Engineer: A loop tryptophan marks this site on YebV, an uncharacterized protein from Escherichia coli. The binder is an antibody Fv, numbered sequentially along each chain.

Target: MKTSVRIGAFEIDDGELHGESPGDRTLTIPCKSDPDLCMQLDAWDAETSIPALLNGEHSVLYRTRYDQQSDAWIMRLA

Starting design: VH: EVQLVQSGAEVKKPGSSVKVSCKASGYTSTSYDISWVRQAPGQGLEWMGEIDTSDGSTYYAQKFQGRVTITADESTSTAYMELSSLRSEDTAVYYCARSEYSGDPALDYWGQGTLVTVSS VL: NFMLTQPHSVSESPGKTVTISCTRSSGNIKFNFVQWYQQRPGSAPTTVIYRVDERPSGVPDRFSGSIDSSSNSASLTISGLKTEDEADYYCQSHDNKLRTTVFGGGTKLTVL

Here is the predicted structure of the unmutated complex.
């Protein structure tokens, strides 16, 4: 599902939300959408909590992995 | 109507410890943070630390160098802040404040404050 | 860790607009939410802005928040200034990695 993602003042409109059950959802953040955000995600780690708005709704994201094929960070929703 | 109600004012001698409580009531999820923030007379707000009530993890400002311990009792919806080795500079109003979401720094409700006076 | 710097005081007349700045010393402010708290004398703080620009229920829309990436700062703007807005204002942000919080030094707003 296409998702607006806001982290701080920064916003992208091409996030992809996967899964429907609470606890199973992941978010894909394409690096091409903002290279600076992508670099910031790379500088953080899996234990770093990232407050965000997904389509205007509050979430906290944790980094799980970088996907080379899609050039994107895969995040889990807390 | 979420409310955070803190324990009453305390007068302490240098070198002692103080433990302040913060009881949450009203609508409450089990996945939120409680922060402790102090304010010395005429001074600004100073963050001391927080507890994530979902897993009991704690996070502290470096300034308090192991002097602060934050705990929570889920069965009573009460968080505690204990500050040890008190000095006169620790005289302040101590606030608890809630973040509705675990890991979210936004504080939405504040306790009424607890005055702790440290004097010889 | 980082610091948030605010002006010590600002003043403005009723009906006018005031802006209070909050500048981050290191790291990029644009990737963090910024909160603003109002504190009247003798009272606990209350939240007037969270997550950069959201208002809690009951906060009038003349309070607004923004971030300026180029100056690495956040701003609280109060339009239509009223005498009851006279208070201390604090910004706050977060270190995601350490999961610690920083308050700005506070700004005394005087309404003359």
């Amino acid at each position: 599902m296409k998702t607006s993602v806001r982290i701080g003042a920064f916003e992208i409109d091409d996030g992809e939300l996967h899964g429907e059950s609470p606890g199973d959802r992941t978010l894909t953040i394409p690096c091409k959408s903002d290279p600076d955000l992508c670099m910031q995600l790379d500088a953080w780690d899996a234990e770093t909590s990232i407050p965000a708005l997904l389509n205007g709704e509050h979430s906290v994201l944790y980094r799980t992995r970088y996907d080379q094929q899609s050039d994107a960070w895969i995040m889990r929703l807390a | 109507e979420v409310q955070l109600v803190q324990s009453g004012a305390e007068v302490k001698k240098p070198g002692s410890s103080v433990k302040v409580s913060c009881k949450a009531s009203g609508y409450t999820s089990t996945s939120y943070d409680i922060s402790w923030v102090r304010q010395a007379p005429g001074q600004g707000l100073e963050w001391m630390g927080e507890i994530d009530t979902s897993d009991g993890s704690t996070y502290y400002a470096q300034k308090f160098q192991g002097r602060v311990t934050i705990t929570a009792d889920e069965s009573t919806s009460t968080a505690y802040m204990e500050l040890s080795s008190l000095r006169s500079e620790d005289t302040a109003v101590y606030y608890c404040a809630r973040s509705e979401y675990s890991g979210d720094p936004a504080l939405d409700y504040w306790g009424q404050g607890t005055l702790v006076t440290v004097s010889s | 860790n980082f610091m948030l710097t605010q002006p010590h005081s600002v003043s403005e007349s009723p009906g006018k607009t005031v802006t209070i700045s909050c500048t981050r010393s290191s790291g990029n402010i644009k990737f963090n939410f910024v909160q603003w708290y109002q504190q009247r004398p003798g009272s606990a703080p209350t939240t007037v802005i969270y997550r950069v620009d959201e208002r809690p229920s009951g906060v009038p829309d003349r309070f607004s928040g923004s971030i300026d990436s180029s100056s690495n700062s956040a701003s609280l703007t109060i339009s239509g200034l009223k005498t009851e807005d006279e208070a201390d204002y604090y910004c706050q942000s977060h270190d995601n990695k350490l999961r610690t919080t920083v308050f700005g030094g506070g700004t005394k707003l005087t309404v003359l």

How do they meet?

Analyst: Light-chain loops cover target W44, the G8–F10 stretch and R6, while heavy-chain CDR3 rests against target P51 and H58. All structures and outcomes here come from computational prediction, with no assay behind them. Each variant is compared with the baseline, the best design so far.

Engineer: Is the light-chain F31I and T101A variant predicted to bind more strongly?

Analyst: Yes, it appears to, and it becomes the baseline. In CDR1, light-chain I31 keeps target Q40 and trades F10, D36 and L37 for W44. Light-chain 101 makes no steady contact either way, but neither mutation is isolated.

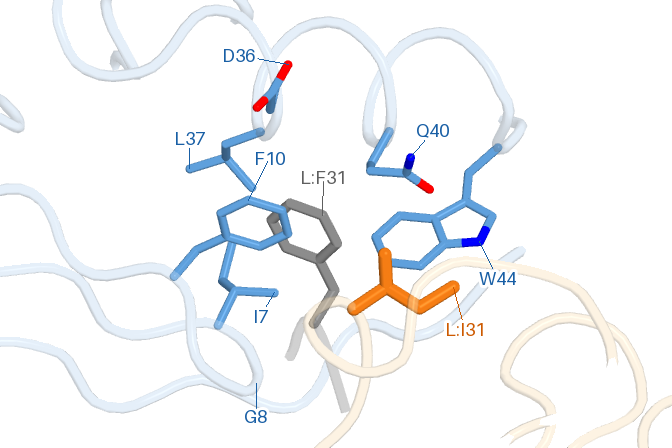
Light-chain F31I, old side chain gray and new orange, with target F10, Q40 and W44 in blue. These views use one predicted model apiece and draw its polar contacts as dashes; a bond that most other predictions lack is treated as absent in the text.

Engineer: Do light-chain K30I, I31V, N32H and N96H strengthen or weaken the complex?

Analyst: They weaken the predicted complex greatly. All four positions keep their partners, and light-chain V31 even adds target F10, so the contacts don't explain the drop.

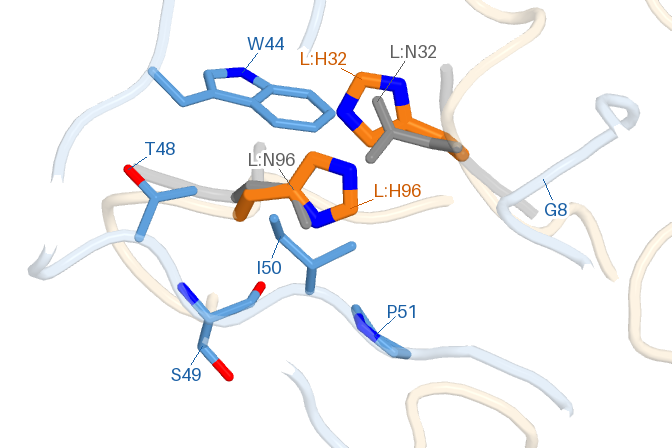
Light-chain N96H and N32H with target G8, W44 and S49.

Engineer: Does light-chain K97N weaken or strengthen the association?

Analyst: Neither, as modelled, so the baseline stays. This CDR3 residue exchanges packing against target W44 for a hydrogen bond to T48, apparently an even trade.

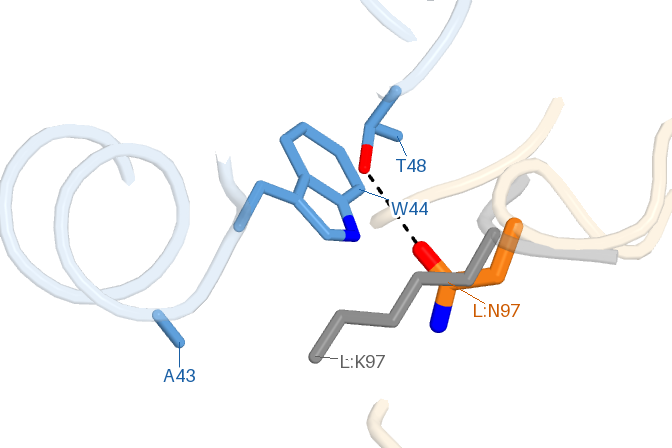
Light-chain K97N with target A43, W44 and T48.

Engineer: True or false: with light-chain I31E, predicted binding falls below the baseline's.

Analyst: False; it is predicted to bind better, and the mutation is kept. Glutamate still lies against target Q40 and W44 and adds a hydrogen bond to Q40. That may outweigh light-chain N96 losing its hold on target T48 and S49.

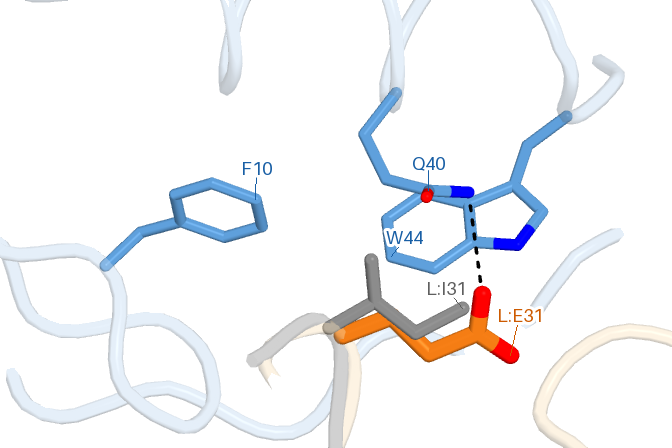
Light-chain I31E with target F10, Q40 and W44.

Engineer: Is heavy-chain Y101S with light-chain N96I, K97H and R99H predicted to bind more strongly?

Analyst: No, it appears to bind far more weakly, and the binder cannot be placed reliably. Heavy-chain Y101 covers target H58 in the baseline, and light-chain N96 meets target W44. Disturbing both may be costly, though no single cause is established.

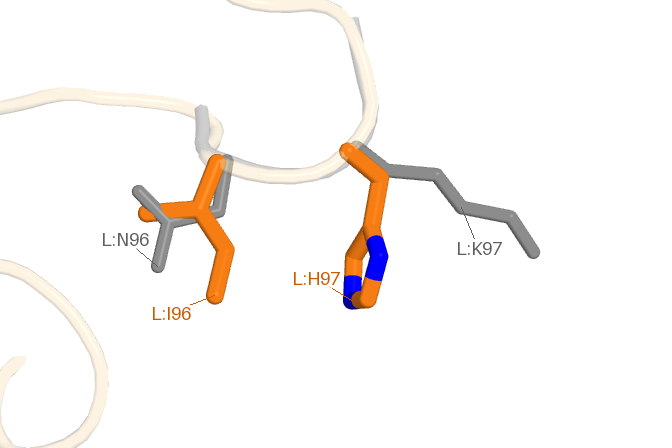
Light-chain N96I and K97H, with the old binder laid onto the new pose.

Engineer: Do light-chain E31I and H94Y strengthen or weaken the complex?

Analyst: They weaken it in the prediction. Light-chain Y94 reaches target P51 and light-chain I31 adds target F10, but the hydrogen bond to target Q40 goes, as does one between heavy-chain S102 and target H58. The added packing may not repay those losses.

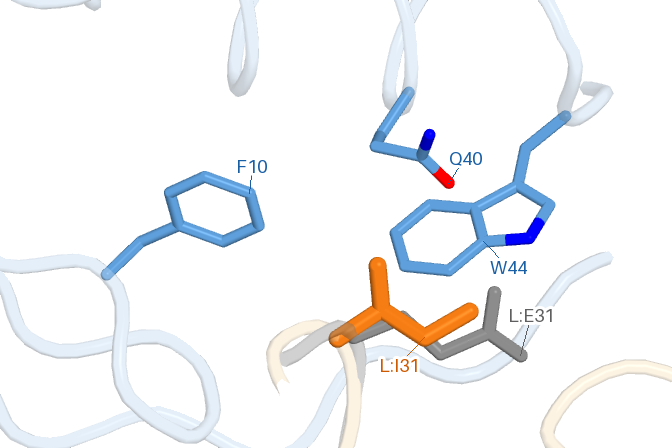
Light-chain E31I with target F10, Q40 and W44.

Engineer: Does heavy-chain S102H with light-chain D53A weaken or strengthen the association?

Analyst: It sharply weakens the predicted association, leaving the pose uncertain. In the baseline, heavy-chain S102 has a backbone hydrogen bond with target H58, and light-chain D53 a salt bridge with target R6. Alanine cannot pair with that charge, and histidine may crowd the loop; either could matter.

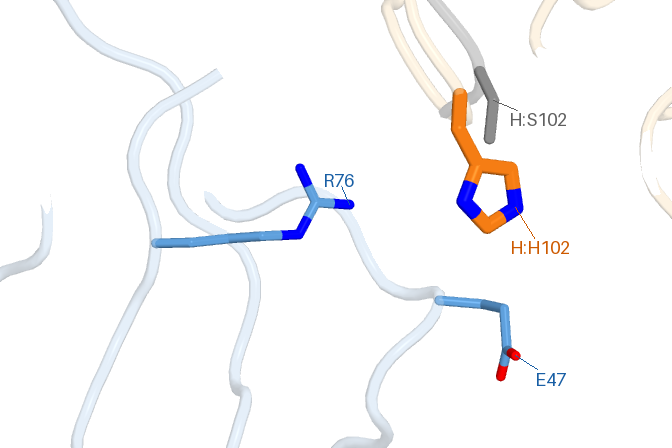
Heavy-chain S102H with target E47 and R76, the old binder overlaid on the new pose.

Engineer: True or false: heavy-chain S31D and D108I with light-chain E31I and T100V lower predicted binding.

Analyst: False; predicted binding improves, and all four carry forward. Light-chain I31 gives up the hydrogen bond to target Q40 and gains F10, while the other three have no lasting target contact. Since glutamate beats isoleucine when compared alone, the contacts don't account for this gain.

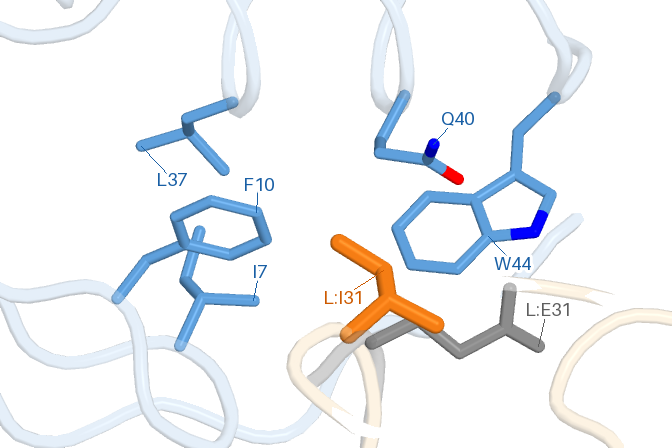
Light-chain E31I with target I7, F10, Q40 and W44.

Engineer: Is the light-chain N96H and K97N variant predicted to bind more strongly?

Analyst: No, it appears to bind more weakly. Histidine adds target I50 and P51 to its W44 contact, and asparagine hydrogen-bonds to target T48. Light-chain K97N alone is neutral on an earlier baseline, so suspicion falls on the bulkier histidine.

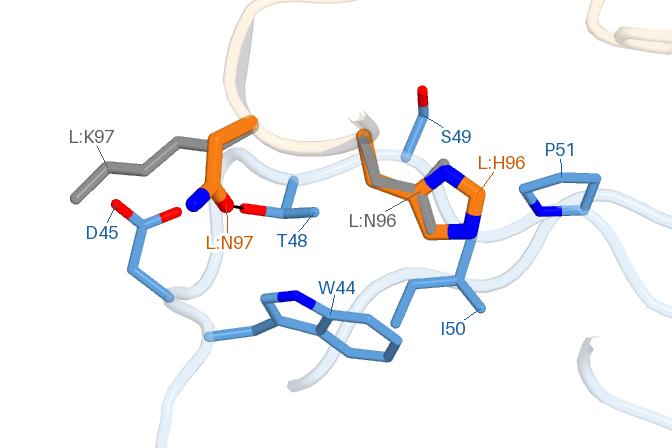
Light-chain N96H and K97N with target W44, T48, I50 and P51.

Engineer: Does heavy-chain D104N with light-chain F33L, E54Y and R99Q strengthen or weaken the complex?

Analyst: It weakens the modelled complex severely, and no dependable pose emerges. The baseline has heavy-chain D104 against target H58, light-chain F33 over target G8, P51 and A52, and light-chain E54 paired with target R6. Three contact points change together, so blame cannot be assigned.

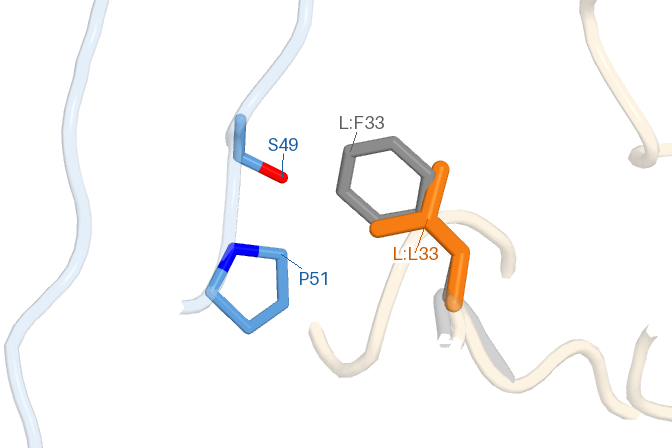
Light-chain F33L with target S49 and P51, the old binder overlaid on the new pose.

Engineer: Does heavy-chain G103L weaken or strengthen the association?

Analyst: Neither, by prediction, so glycine stays. It only grazes target P51, H58 and V60, whereas leucine settles against S49 and V60. There seems to be room here, but little reward for filling it.

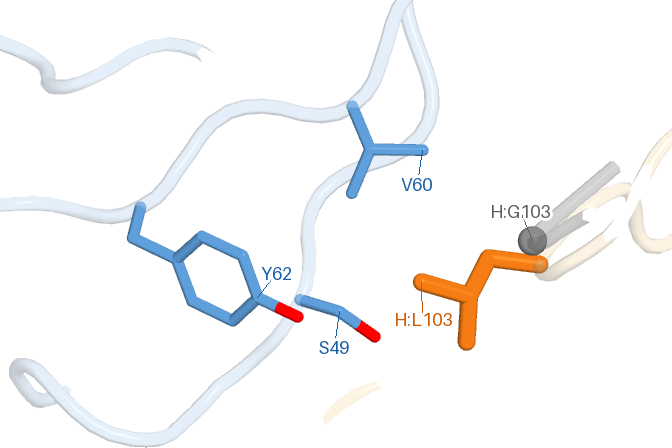
Heavy-chain G103L with target S49, V60 and Y62.

Engineer: True or false: with light-chain K30G, the binder is expected to bind less well.

Analyst: False; predicted binding is about equal, and lysine stays. Glycine loses the packing against target A9 and F10 but keeps the backbone-to-backbone hydrogen bond with A9, which needs no side chain.

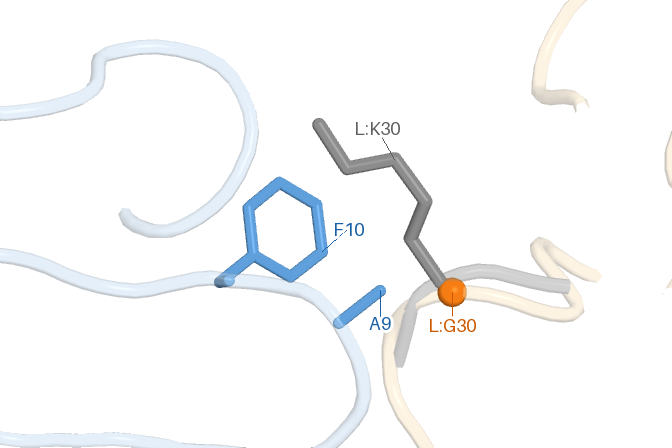
Light-chain K30G with target A9 and F10.

Engineer: Is the light-chain F33S and K97S variant predicted to bind more strongly?

Analyst: No, it appears to bind more weakly. Light-chain S33 only brushes target G8, where the phenyl ring covers G8, P51 and A52. Light-chain 97 is peripheral before and after, so the missing ring is the likelier cause.

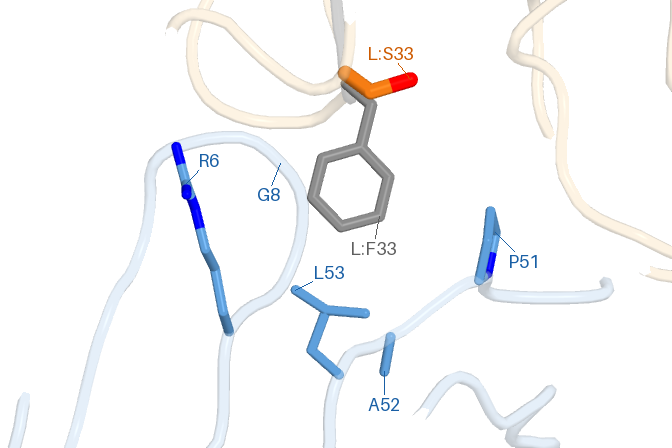
Light-chain F33S with target G8, P51 and A52.

Engineer: Do light-chain N32Y and N96S strengthen or weaken the complex?

Analyst: They strengthen the predicted complex slightly, and both join the baseline. Tyrosine leans on target W44, where asparagine only skims G8 and A9. Serine keeps target W44 and hydrogen-bonds to the S49 backbone through both backbone and side chain, perhaps because its small size allows a closer approach. Either mutation could be responsible.

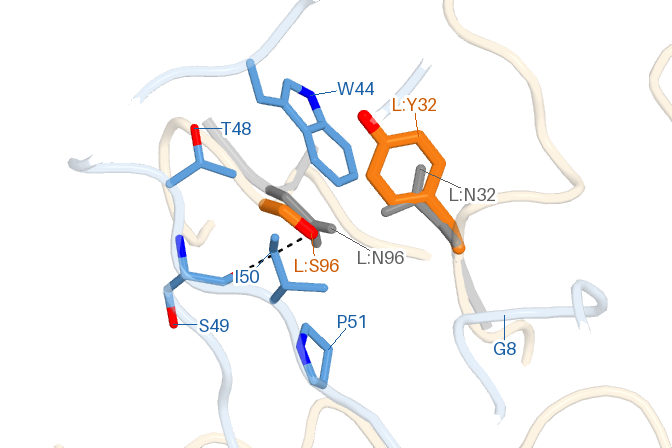
Light-chain N96S and N32Y with target G8, W44 and S49.

Engineer: Do light-chain I31L, Y32N, H94D and S96F weaken or strengthen the association?

Analyst: They weaken it greatly, as computed. Leucine loses target I7, asparagine W44 and aspartate P51. Phenylalanine packs more widely but forfeits the hydrogen bonds to target S49. These losses plausibly add up.

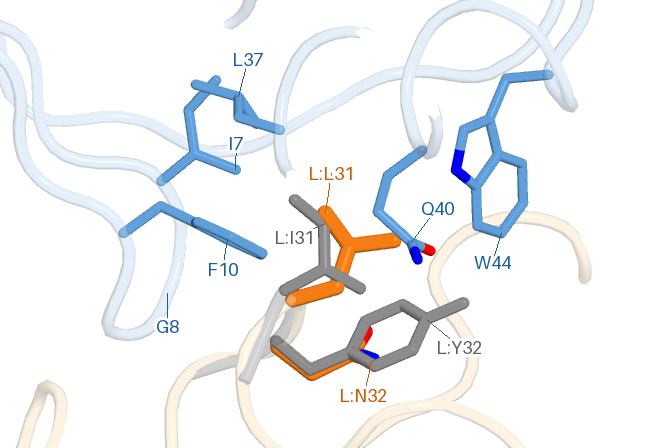
Light-chain I31L and Y32N with target I7, F10, Q40 and W44.

Engineer: True or false: heavy-chain G103Y with light-chain V52L lowers predicted binding.

Analyst: True, it is predicted to bind less well. Glancing contacts become firmer, tyrosine against target S49, P51 and V60, and leucine against target G8 and A9. Yet light-chain F33 loses target A52, and light-chain S96 its backbone-to-backbone bond with target S49, suggesting that the bulk shifts the fit.

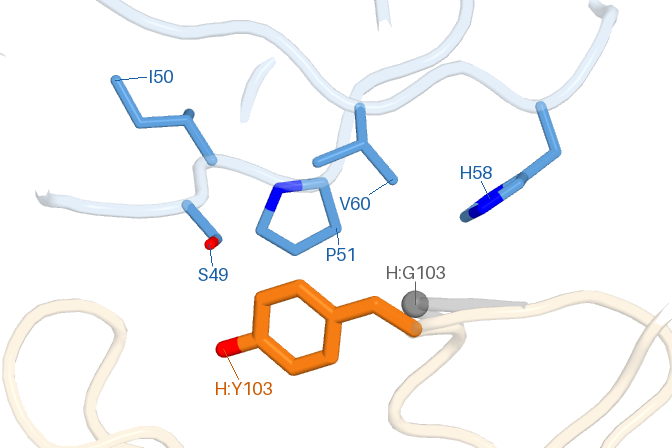
Heavy-chain G103Y with target S49, P51, H58 and V60.

Engineer: Is heavy-chain D104Q with light-chain F33W predicted to bind more strongly?

Analyst: No, it appears to bind more weakly. Tryptophan spreads onto target R6, I7 and L53, and glutamine adds a hydrogen bond to the target S59 backbone. However, backbone bonds from heavy-chain S102 to target H58 and from light-chain S96 to target S49 disappear, which may cost more.

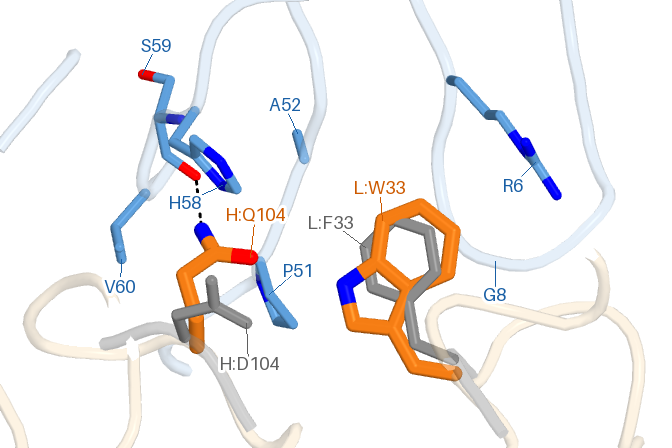
Light-chain F33W and heavy-chain D104Q with target R6, P51, H58 and S59.

Engineer: Do light-chain F33S, V52M, D53W and S96Y strengthen or weaken the complex?

Analyst: They weaken the modelled complex. Light-chain 33 leaves the target, 53 loses its salt bridge with target R6, and 96 its hydrogen bonds to target S49. New packing around target G8, A9 and P51 apparently fails to compensate.

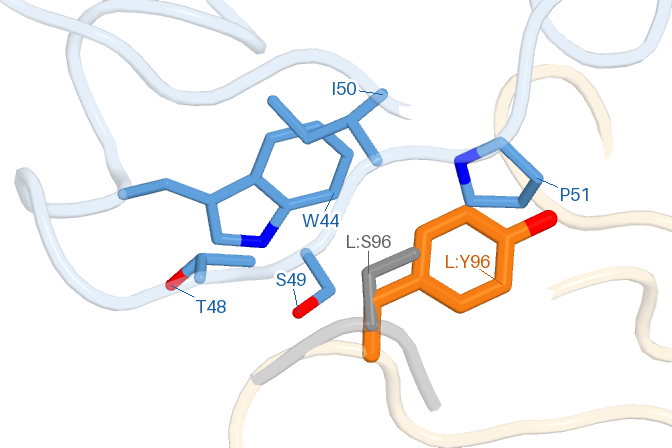
Light-chain S96Y with target W44, S49 and P51.

Engineer: Do light-chain I31Y and E54I weaken or strengthen the association?

Analyst: They weaken it slightly in the prediction. Tyrosine leaves target I7 and W44 for D36 and L37, hydrogen-bonding to D34 and the L37 backbone. Isoleucine drops a salt bridge with target R6. The new bonds may offset part of the loss.

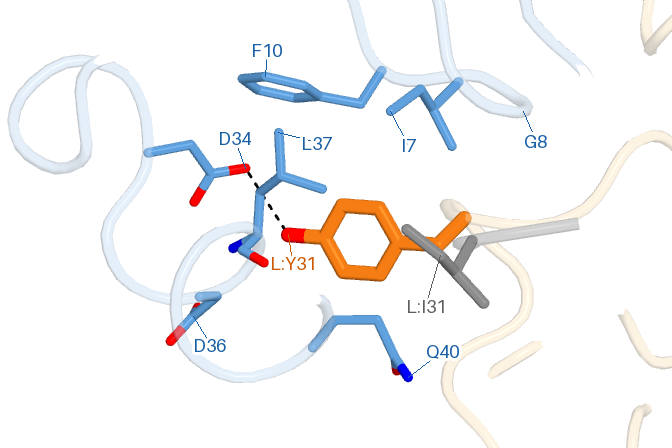
Light-chain I31Y with target F10, D34, D36, L37 and Q40.

Engineer: Which design is best overall?

Analyst: The one carrying heavy-chain S31D and D108I with light-chain F31I, N32Y, N96S, T100V and T101A. It is predicted to bind far better than the start, with a confidently modelled interface.

Final design: VH: EVQLVQSGAEVKKPGSSVKVSCKASGYTSTDYDISWVRQAPGQGLEWMGEIDTSDGSTYYAQKFQGRVTITADESTSTAYMELSSLRSEDTAVYYCARSEYSGDPALIYWGQGTLVTVSS VL: NFMLTQPHSVSESPGKTVTISCTRSSGNIKIYFVQWYQQRPGSAPTTVIYRVDERPSGVPDRFSGSIDSSSNSASLTISGLKTEDEADYYCQSHDSKLRVAVFGGGTKLTVL

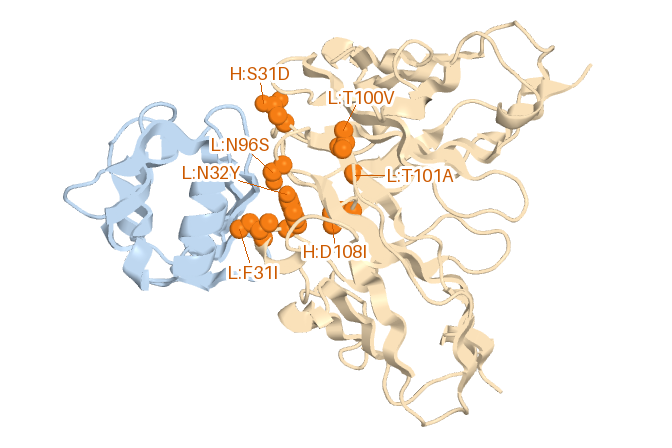
The final complex, target pale blue and binder pale orange, with side chains that differ from the start as orange spheres.

Engineer: What does this target want from a binder?

Analyst: The predictions favor an interface carried mainly by the light chain. At light-chain 31, isoleucine fits among target I7, F10, Q40 and W44, though glutamate, which hydrogen-bonds to Q40, wins their only direct comparison. They also favor light-chain F33 over target G8, P51 and A52 and, modestly, light-chain Y32 with S96, an aromatic ring on target W44 and a small polar residue at the S49 backbone. Light-chain 30 seems to contribute mostly through its backbone.

The best design keeps acidic light-chain D53 and E54 beside target R6, and heavy-chain Y101, S102 and D104 around target H58, although the evidence for these comes from combined mutations.

The predictions disfavor variants that remove those acids, resize light-chain F33 or put bulky residues at light-chain 96. Extra packing is generally a poor trade when it displaces hydrogen bonds or salt bridges.